# Shaping a nanobody against a Caenorhabditis C-type lectin domain

The target was a C-type lectin domain-containing protein from Caenorhabditis: MNSLFFISLLFSIFYAKTATATCSTNFTPFQGLNYALIPTNADWDTSLVACQDCGADMMGMPYGDNKTFVEQTLGVNTVAWDTAWVNIKSDGWCSFYTFKSNKQFFGTNCESTAAYVLCVKN

The starting nanobody, numbered sequentially along its chain, was: EVQLVESGGGLVQPGRSLTLSCAASGFTFSGALMGWYRQAPGKQRELVAAIAGSNPFYIDSVRGRFTISRDNAKNSIYLQMNSLRPEDTALYYCARVEYIREENKLKLYWGQGTQVTVSS

The predicted pose of the binder on its target:
């Protein structure tokens, strides 16, 4: 009984430590959540894994204050038309955010390559 | 019901120009996200250009050669294709792209397509 409980606790500590050790990306706090722009240069599915390796989810399409934060803070070093995957996927069609273009875009092939992914975690 | 009818395709020589047209009906056209997609033989359908309101977006391979535009009075979008190359050969589709925020899902409505062939 006690040894099984001890093993379960070690698994929890090990998983948390391993997840932290595999993520070198800094997250930036905004309005109670933590965000990152990760340079994956990959398709949507691979980019989702990059967020998950950091204990995060892929962020939805930014709008309002979140768009300003994404554009001006997370994207400070991006160039015009740089793309970042967002959490919109339906039937092989995916969406990305485009930086320094004053555009939000919907509907590209999920197997395409974007320069980045937007991630969010608690 | 959404209807999209493309026209203006054809056979042209490299370096020439074509204008594609898409007449839309069955939805509120003003403000709708619209796009042009293409599918070459043996390839997946890909975005070419999109327009949200009056703001265009282009993929890298066509930026500077293609121009998307919208005429809300005619419920139409257009694709002006200049400096055509053999790799632009494809079936070109007009699309309405709808983001359903409540479901976090995309829904795409397609026309029948118009063939563009760029060959010597």
């Amino acid at each position: 009984m006690n040894s099984l409980f001890f093993i379960s606790l070690l698994f929890s500590i090990f998983y948390a430590k391993t997840a932290t050790a595999t993520c070198s990306t800094n997250f930036t706090p905004f309005q109670g959540l933590n965000y990152a722009l990760i340079p994956t240069n990959a398709d949507w599915d691979t980019s989702l894994v990059a967020c998950q390796d950091c204990g995060a989810d892929m962020m939805g399409m930014p709008y309002g204050d979140n768009k300003t934060f994404v554009e001006q803070t997370l994207g400070v070093n991006t160039v015009a038309w740089d793309t970042a995957w967002v959490n919109i996927k339906s039937d092989g069609w995916c969406s990305f955010y485009t930086f320094k273009s004053n555009k939000q875009f919907f509907g590209t092939n999920c197997e395409s390559t974007a320069a980045y992914v937007l991630c969010v975690k608690n | 019901e959404v209807q999209l009818v493309e026209s203006g395709g054809g056979l042209v020589q490299p370096g020439r120009s074509l204008t594609l047209s898409c007449a839309a009906s069955g939805f509120t056209f003003s403000g709708a996200l619209m796009g042009w997609y293409r599918q070459a033989p043996g390839k997946q359908r890909e975005l070419v250009a999109a327009i949200a309101g009056s703001n265009p977006f282009y993929i890298d391979s066509v930026r500077g050669r293609f121009t998307i535009s919208r005429d809300n009075a005619k419920n139409s979008i257009y694709l002006q294709m200049n400096s055509l190359r053999p790799e632009d050969t494809a079936l070109y589709y007009c699309a309405r792209v709808e983001y359903i925020r409540e479901e976090n899902k995309l829904k795409l409505y397609w026309g029948q397509g118009t063939q563009v062939t760029v060959s010597s």

Nothing here was measured in an experiment; all structures and binding effects are computational predictions.

## The CDR2 and CDR3 contacts

The first candidate, N55T, increased predicted affinity. In the binder's CDR2 loop, asparagine had rested against target K103, whereas threonine lay against N102. Binder P56 gained a backbone hydrogen bond to that same residue, and binder L47 and A52 reached target F96 and F106, respectively. The branched side chain may have helped seat the loop, and T55 was carried forward.

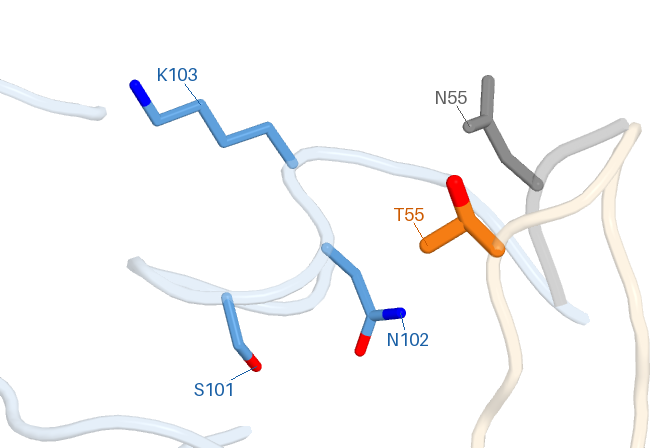
N55T near target N102 and K103, with the old side chain in gray, the new one in orange and target residues in blue. In every panel, a dashed line is a polar contact in that particular model; some don't hold up in repeat predictions, and the text doesn't count them.

Combining P56I, K105H and L106Y sent computed binding sharply down. In CDR3, L106 had nestled among target I88, W93, C94 and S95, its backbone hydrogen-bonded to S90, which binder K105 also touched. The variant could not be placed reliably, so its contacts were unknown. Losing proline's rigidity or crowding the leucine site were both plausible causes.

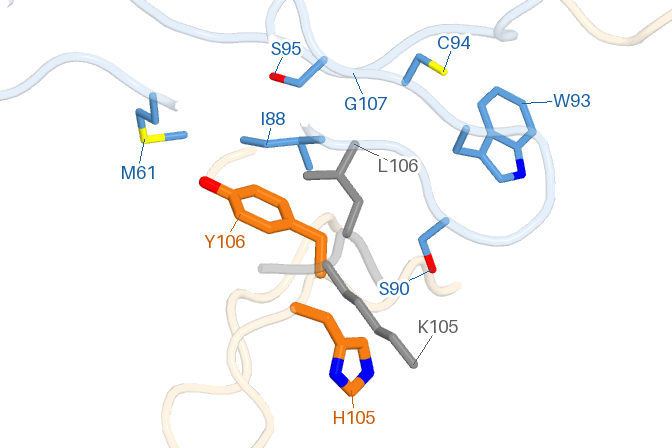
L106Y and K105H, laid onto the earlier design's pose, near target I88, S90 and W93.

T55N, F57Y and K107V together were predicted to diminish binding. The restored asparagine left target N102 and only grazed K103. Nearby in CDR2, tyrosine kept phenylalanine's contacts with target W81, F96 and T98 but lost T83 and F106. Binder position 107 had no stable contact either way, making the CDR2 substitutions the likelier cause.

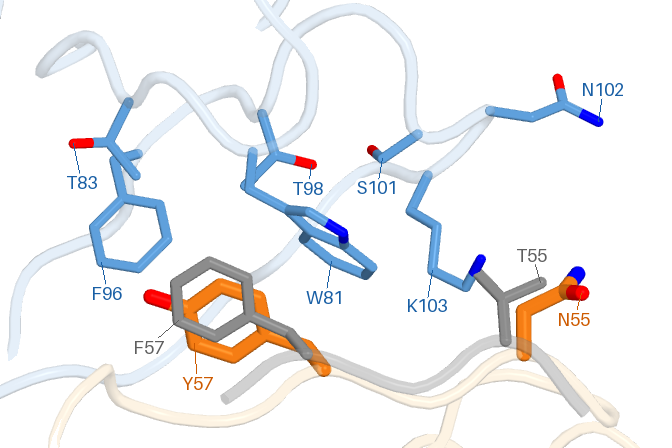
F57Y and T55N with target W81, F96, T98, N102 and K103.

With Y58M and L106I, the modelled interface deteriorated. Methionine gave up the CDR2 tyrosine's contact with target W81. Isoleucine, which branches closer to the backbone than leucine, kept the hydrogen bond to target S90 but traded S95 for G107. Binder P56 also lost its bond to target N102, so several small losses may have added up.

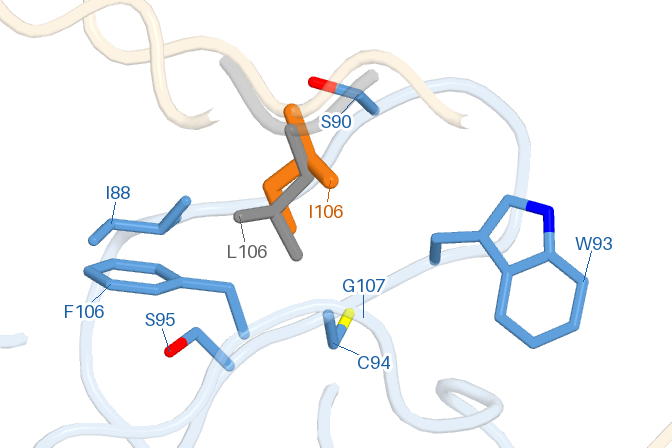
L106I among target I88, S90, W93, S95 and G107.

## The target's F105–F106 strand

A50F alone was predicted to be strongly deleterious. Both alanine and phenylalanine touched target F106 from this CDR2 position, but with the ring present, binder A52 lost its own contact there and binder P56 lost its hydrogen bond to target N102. The extra bulk probably held the rest of the loop away from the surface.

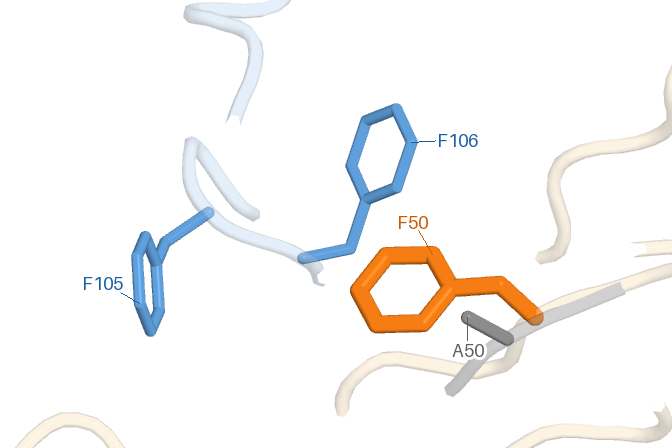
A50F beside target F105 and F106.

Next came L33Q, Y99L and L108F, and computed binding went up. In CDR1, glutamine preserved leucine's contact with target F106 while adding packing and a hydrogen bond to the backbone of F105. An amide suits a strand with exposed backbone groups. In CDR3, L99 exchanged target I88 for F105, and F108 touched target G107 as well as W93. The three substitutions were kept together, their individual contributions unknown.

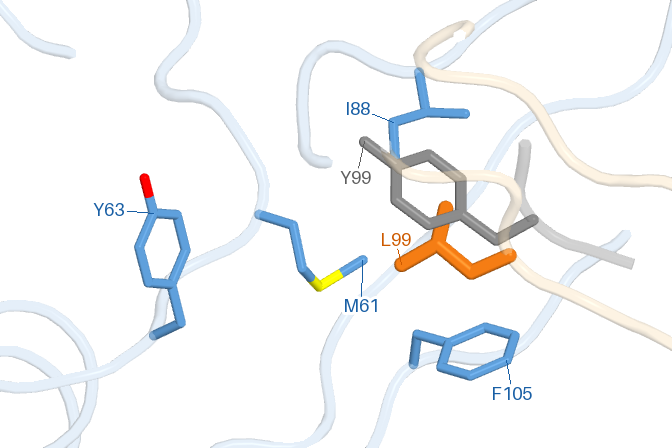
Y99L with target M61, I88 and F105.

T55I with L99Y improved the modelled interface over that design. Isoleucine lay against target K103 instead of N102, plausibly suiting the lysine's hydrocarbon stem, and the restored tyrosine met target I88 and F106 instead of M61 and F105. The nanobody also shifted: its Q33 now bonded to the backbone of target F106, and its L47 gained a backbone hydrogen bond to target N109. This became the best design so far, carrying Q33, I55 and F108.

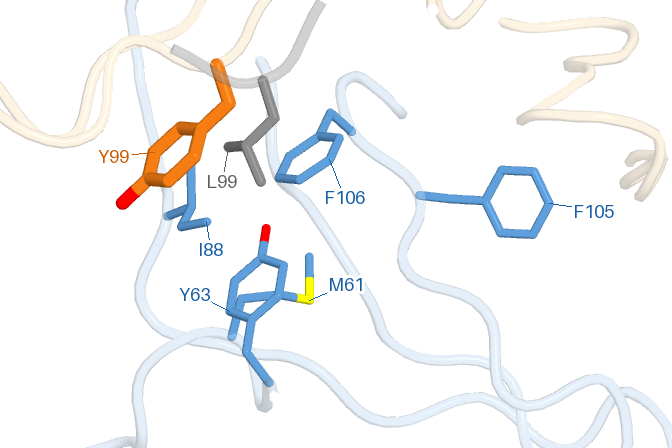
L99Y with target M61, I88, F105 and F106.

## The patch around target F96

The combination of I55N, F57Y and K107V was predicted to be neutral. Asparagine still met target K103, while tyrosine retained target T83, F96 and F105 and swapped T98 for W81. Binder position 107 again made no lasting contact. The packing seemed to have been largely preserved, and the best design so far stayed unchanged.

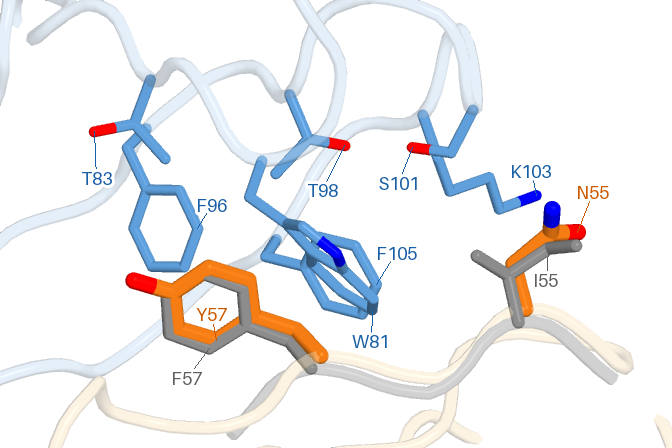
F57Y and I55N near target W81, T83, F96, K103 and F105.

Predicted affinity decreased steeply with Q33N, F57Y and F108L. Asparagine, one carbon shorter than glutamine, lost both the packing and the hydrogen bond at the target's F105–F106 strand. Binder Y57 held only target F96, and binder L108 kept target W93 but lost G107. Since F57Y had just been tolerated in another combination, suspicion fell more on the other two substitutions.

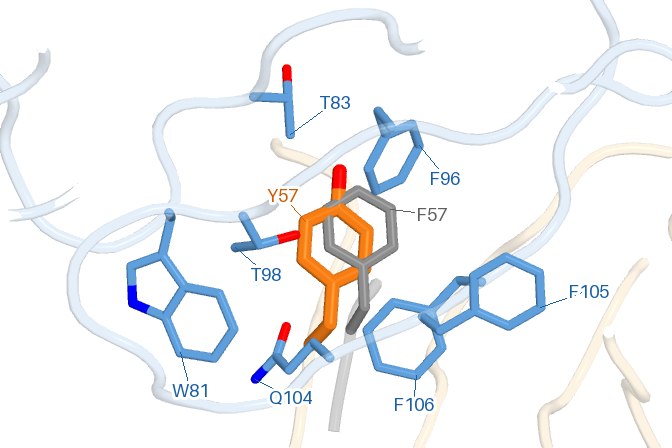
F57Y facing target T83, F96, T98 and F105.

A candidate bearing A52V, F57S and L106F was predicted to diminish binding greatly. Valine kept alanine's contacts with target K103 and F105. Serine, small and polar, lost the ring's contacts with target T83, F96 and T98. The new CDR3 phenylalanine spread onto target C94 and G107 but lacked the backbone hydrogen bond to S90. Either loss could have outweighed the added contact.

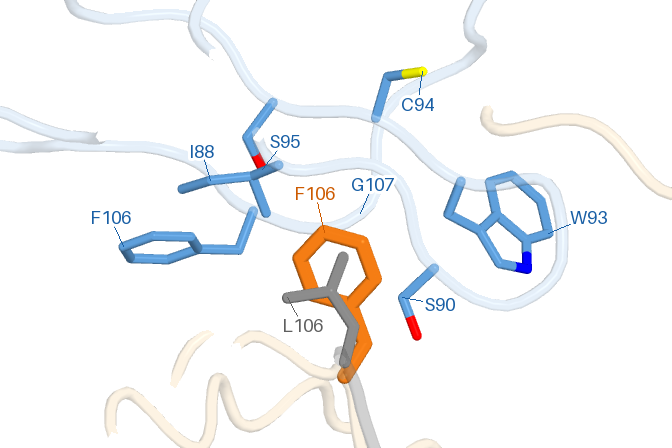
L106F among target I88, S90, W93, C94 and G107.

## Along target K103 to G107

Pairing A52G with V97D made the modelled interface deteriorate severely. Without alanine's methyl group, binder position 52 left target K103 and F105 and merely brushed Q104. In CDR3, aspartate replaced valine's packing against target F106 with a hydrogen bond to the G107 backbone, perhaps poor compensation for placing a charge on a nonpolar surface. Binder R45 and L47 also lost their backbone bonds to target N109.

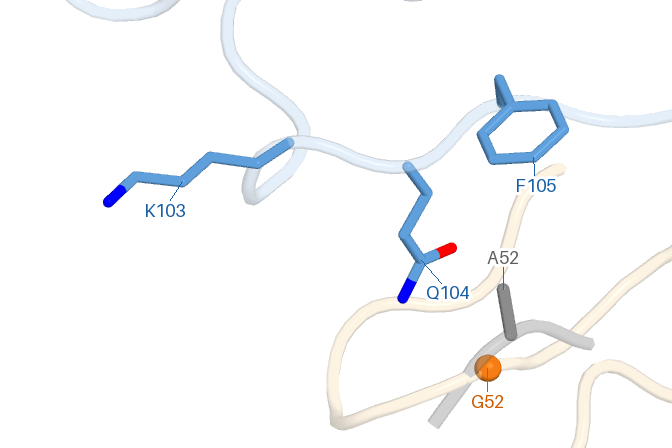
A52G next to target K103, Q104 and F105.

On its own, A52R left computed binding essentially unchanged. Arginine kept alanine's partners, reached target F106 and formed hydrogen bonds with Q104, including its backbone. It also brought a positive charge close to target K103. That repulsion, along with the cost of ordering a flexible side chain, may have cancelled the gains, and alanine was retained.

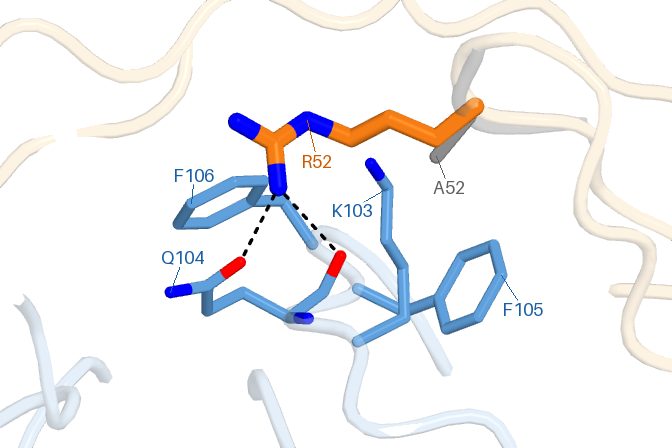
A52R alongside target K103, Q104, F105 and F106.

P56I, V97W and K105Q produced a large decrease in predicted affinity. Binder P56 and K105 had only skimmed the target, whereas V97 had sat against target F106. No dependable binding arrangement emerged, so contacts could not explain the result. Tryptophan may have been too large for the valine site, or CDR2 may have relied on proline for its shape.

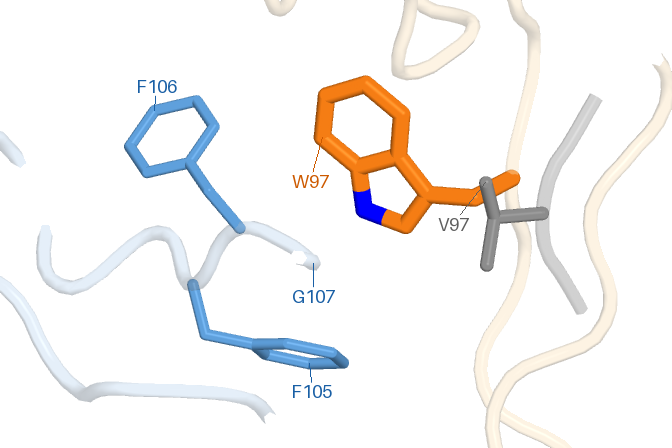
V97W near target F105, F106 and G107.

The CDR2 substitutions A50I, A52L and I55L were together predicted to be highly deleterious. Binder position 50 moved from target F105 to F106, position 52 left K103 and F105 for Q104, and position 55 gave up K103 for a faint contact with N102. The nanobody shifted, and its L47 lost the bond to target N109. As with A50F, added bulk may have prevented a close fit.

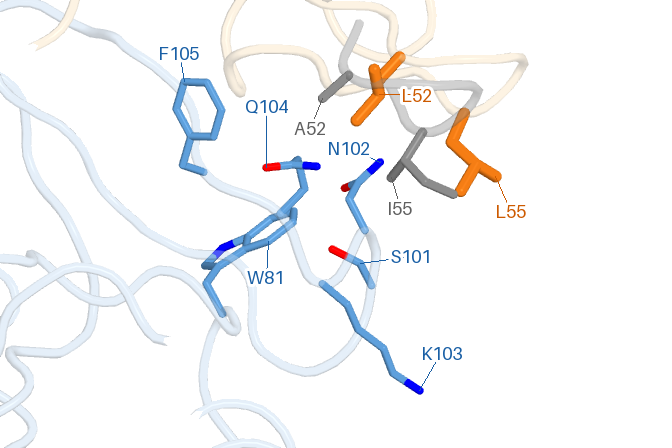
I55L and A52L near target N102, K103, Q104 and F105.

## Around target I88 and W93

Computed binding went far down with P56Y and L106F. Tyrosine made only glancing contact with target W81, much as proline had. Phenylalanine stayed against target I88 and W93 but again lost the backbone hydrogen bond to S90, and binder N104 lost its bond to the backbone of target N87. The repeated loss at S90 suggested that the ring displaced this part of CDR3.

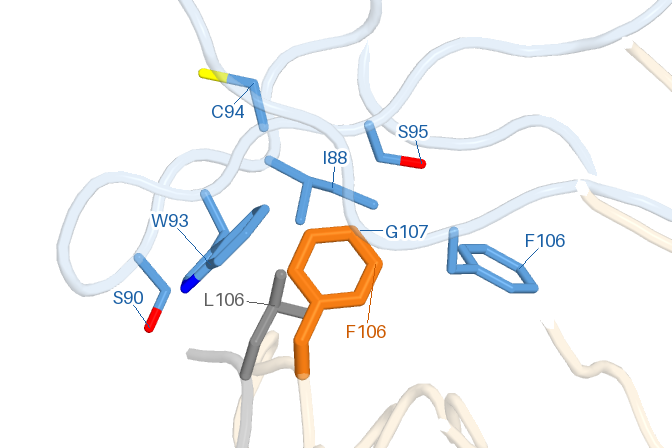
L106F with target I88, S90, W93, C94 and S95.

When A52W was combined with Y99I, predicted affinity decreased substantially. Tryptophan kept target F105 but traded K103 for Q104, while isoleucine kept target I88 and exchanged F106 for M61 and F105. Binder V97 also lost target F106, and binder L47 lost its bond to target N109. Poorer coverage of target F106 was one possible cause, though neither substitution was tested alone.

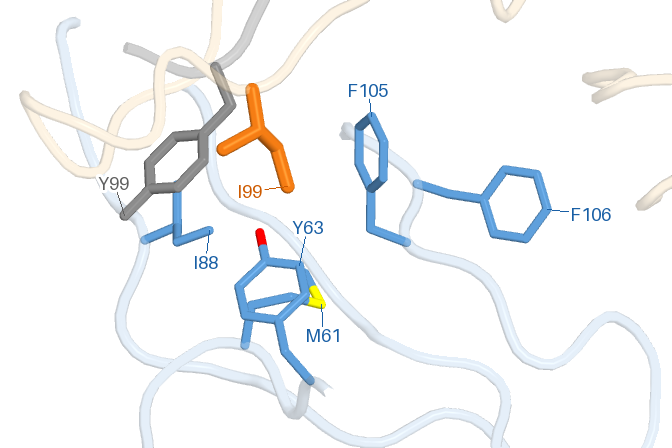
Y99I among target M61, I88, F105 and F106.

## The whole interface

The best design overall came from the candidate that introduced T55I and L99Y. It differed from the start by L33Q, N55I and L108F, and had a confidently modelled interface with much higher predicted affinity.

Its sequence was: EVQLVESGGGLVQPGRSLTLSCAASGFTFSGAQMGWYRQAPGKQRELVAAIAGSIPFYIDSVRGRFTISRDNAKNSIYLQMNSLRPEDTALYYCARVEYIREENKLKFYWGQGTQVTVSS

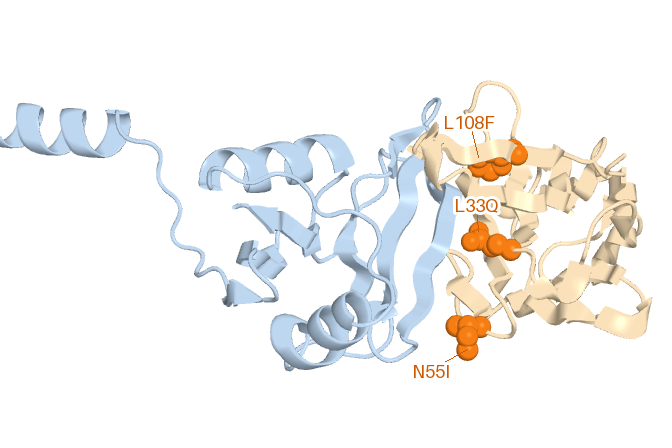
The final complex, with the target in pale blue, the binder in pale orange and side chains that differ from the start as orange spheres.

## What this target wants from a binder

The predictions favored nonpolar packing over the target's W93, F96, F105 and F106, supported by backbone hydrogen bonds. On the binder, that meant a glutamine at 33, long enough to reach the target strand, an aromatic ring at 57, and isoleucine at 55, although asparagine there was tolerated in one combination. In CDR3 they favored a compact valine at 97, tyrosine at 99, leucine at 106 and phenylalanine at 108. The framework contributed too, with Y37 and W110 against target W93 and the backbones of R45 and L47 bonded to target N109.

The clearest thing to avoid was bulk at binder position 50. Replacing binder P56, V97 or L106, shortening Q33 or putting serine at 57 also accompanied lower predicted affinity, though always alongside other substitutions. Extra contacts were no guarantee of a gain, as arginine at 52 showed beside the target's lysine. The predictions favored side chains that fit their sites while leaving the surrounding backbone hydrogen bonds within reach.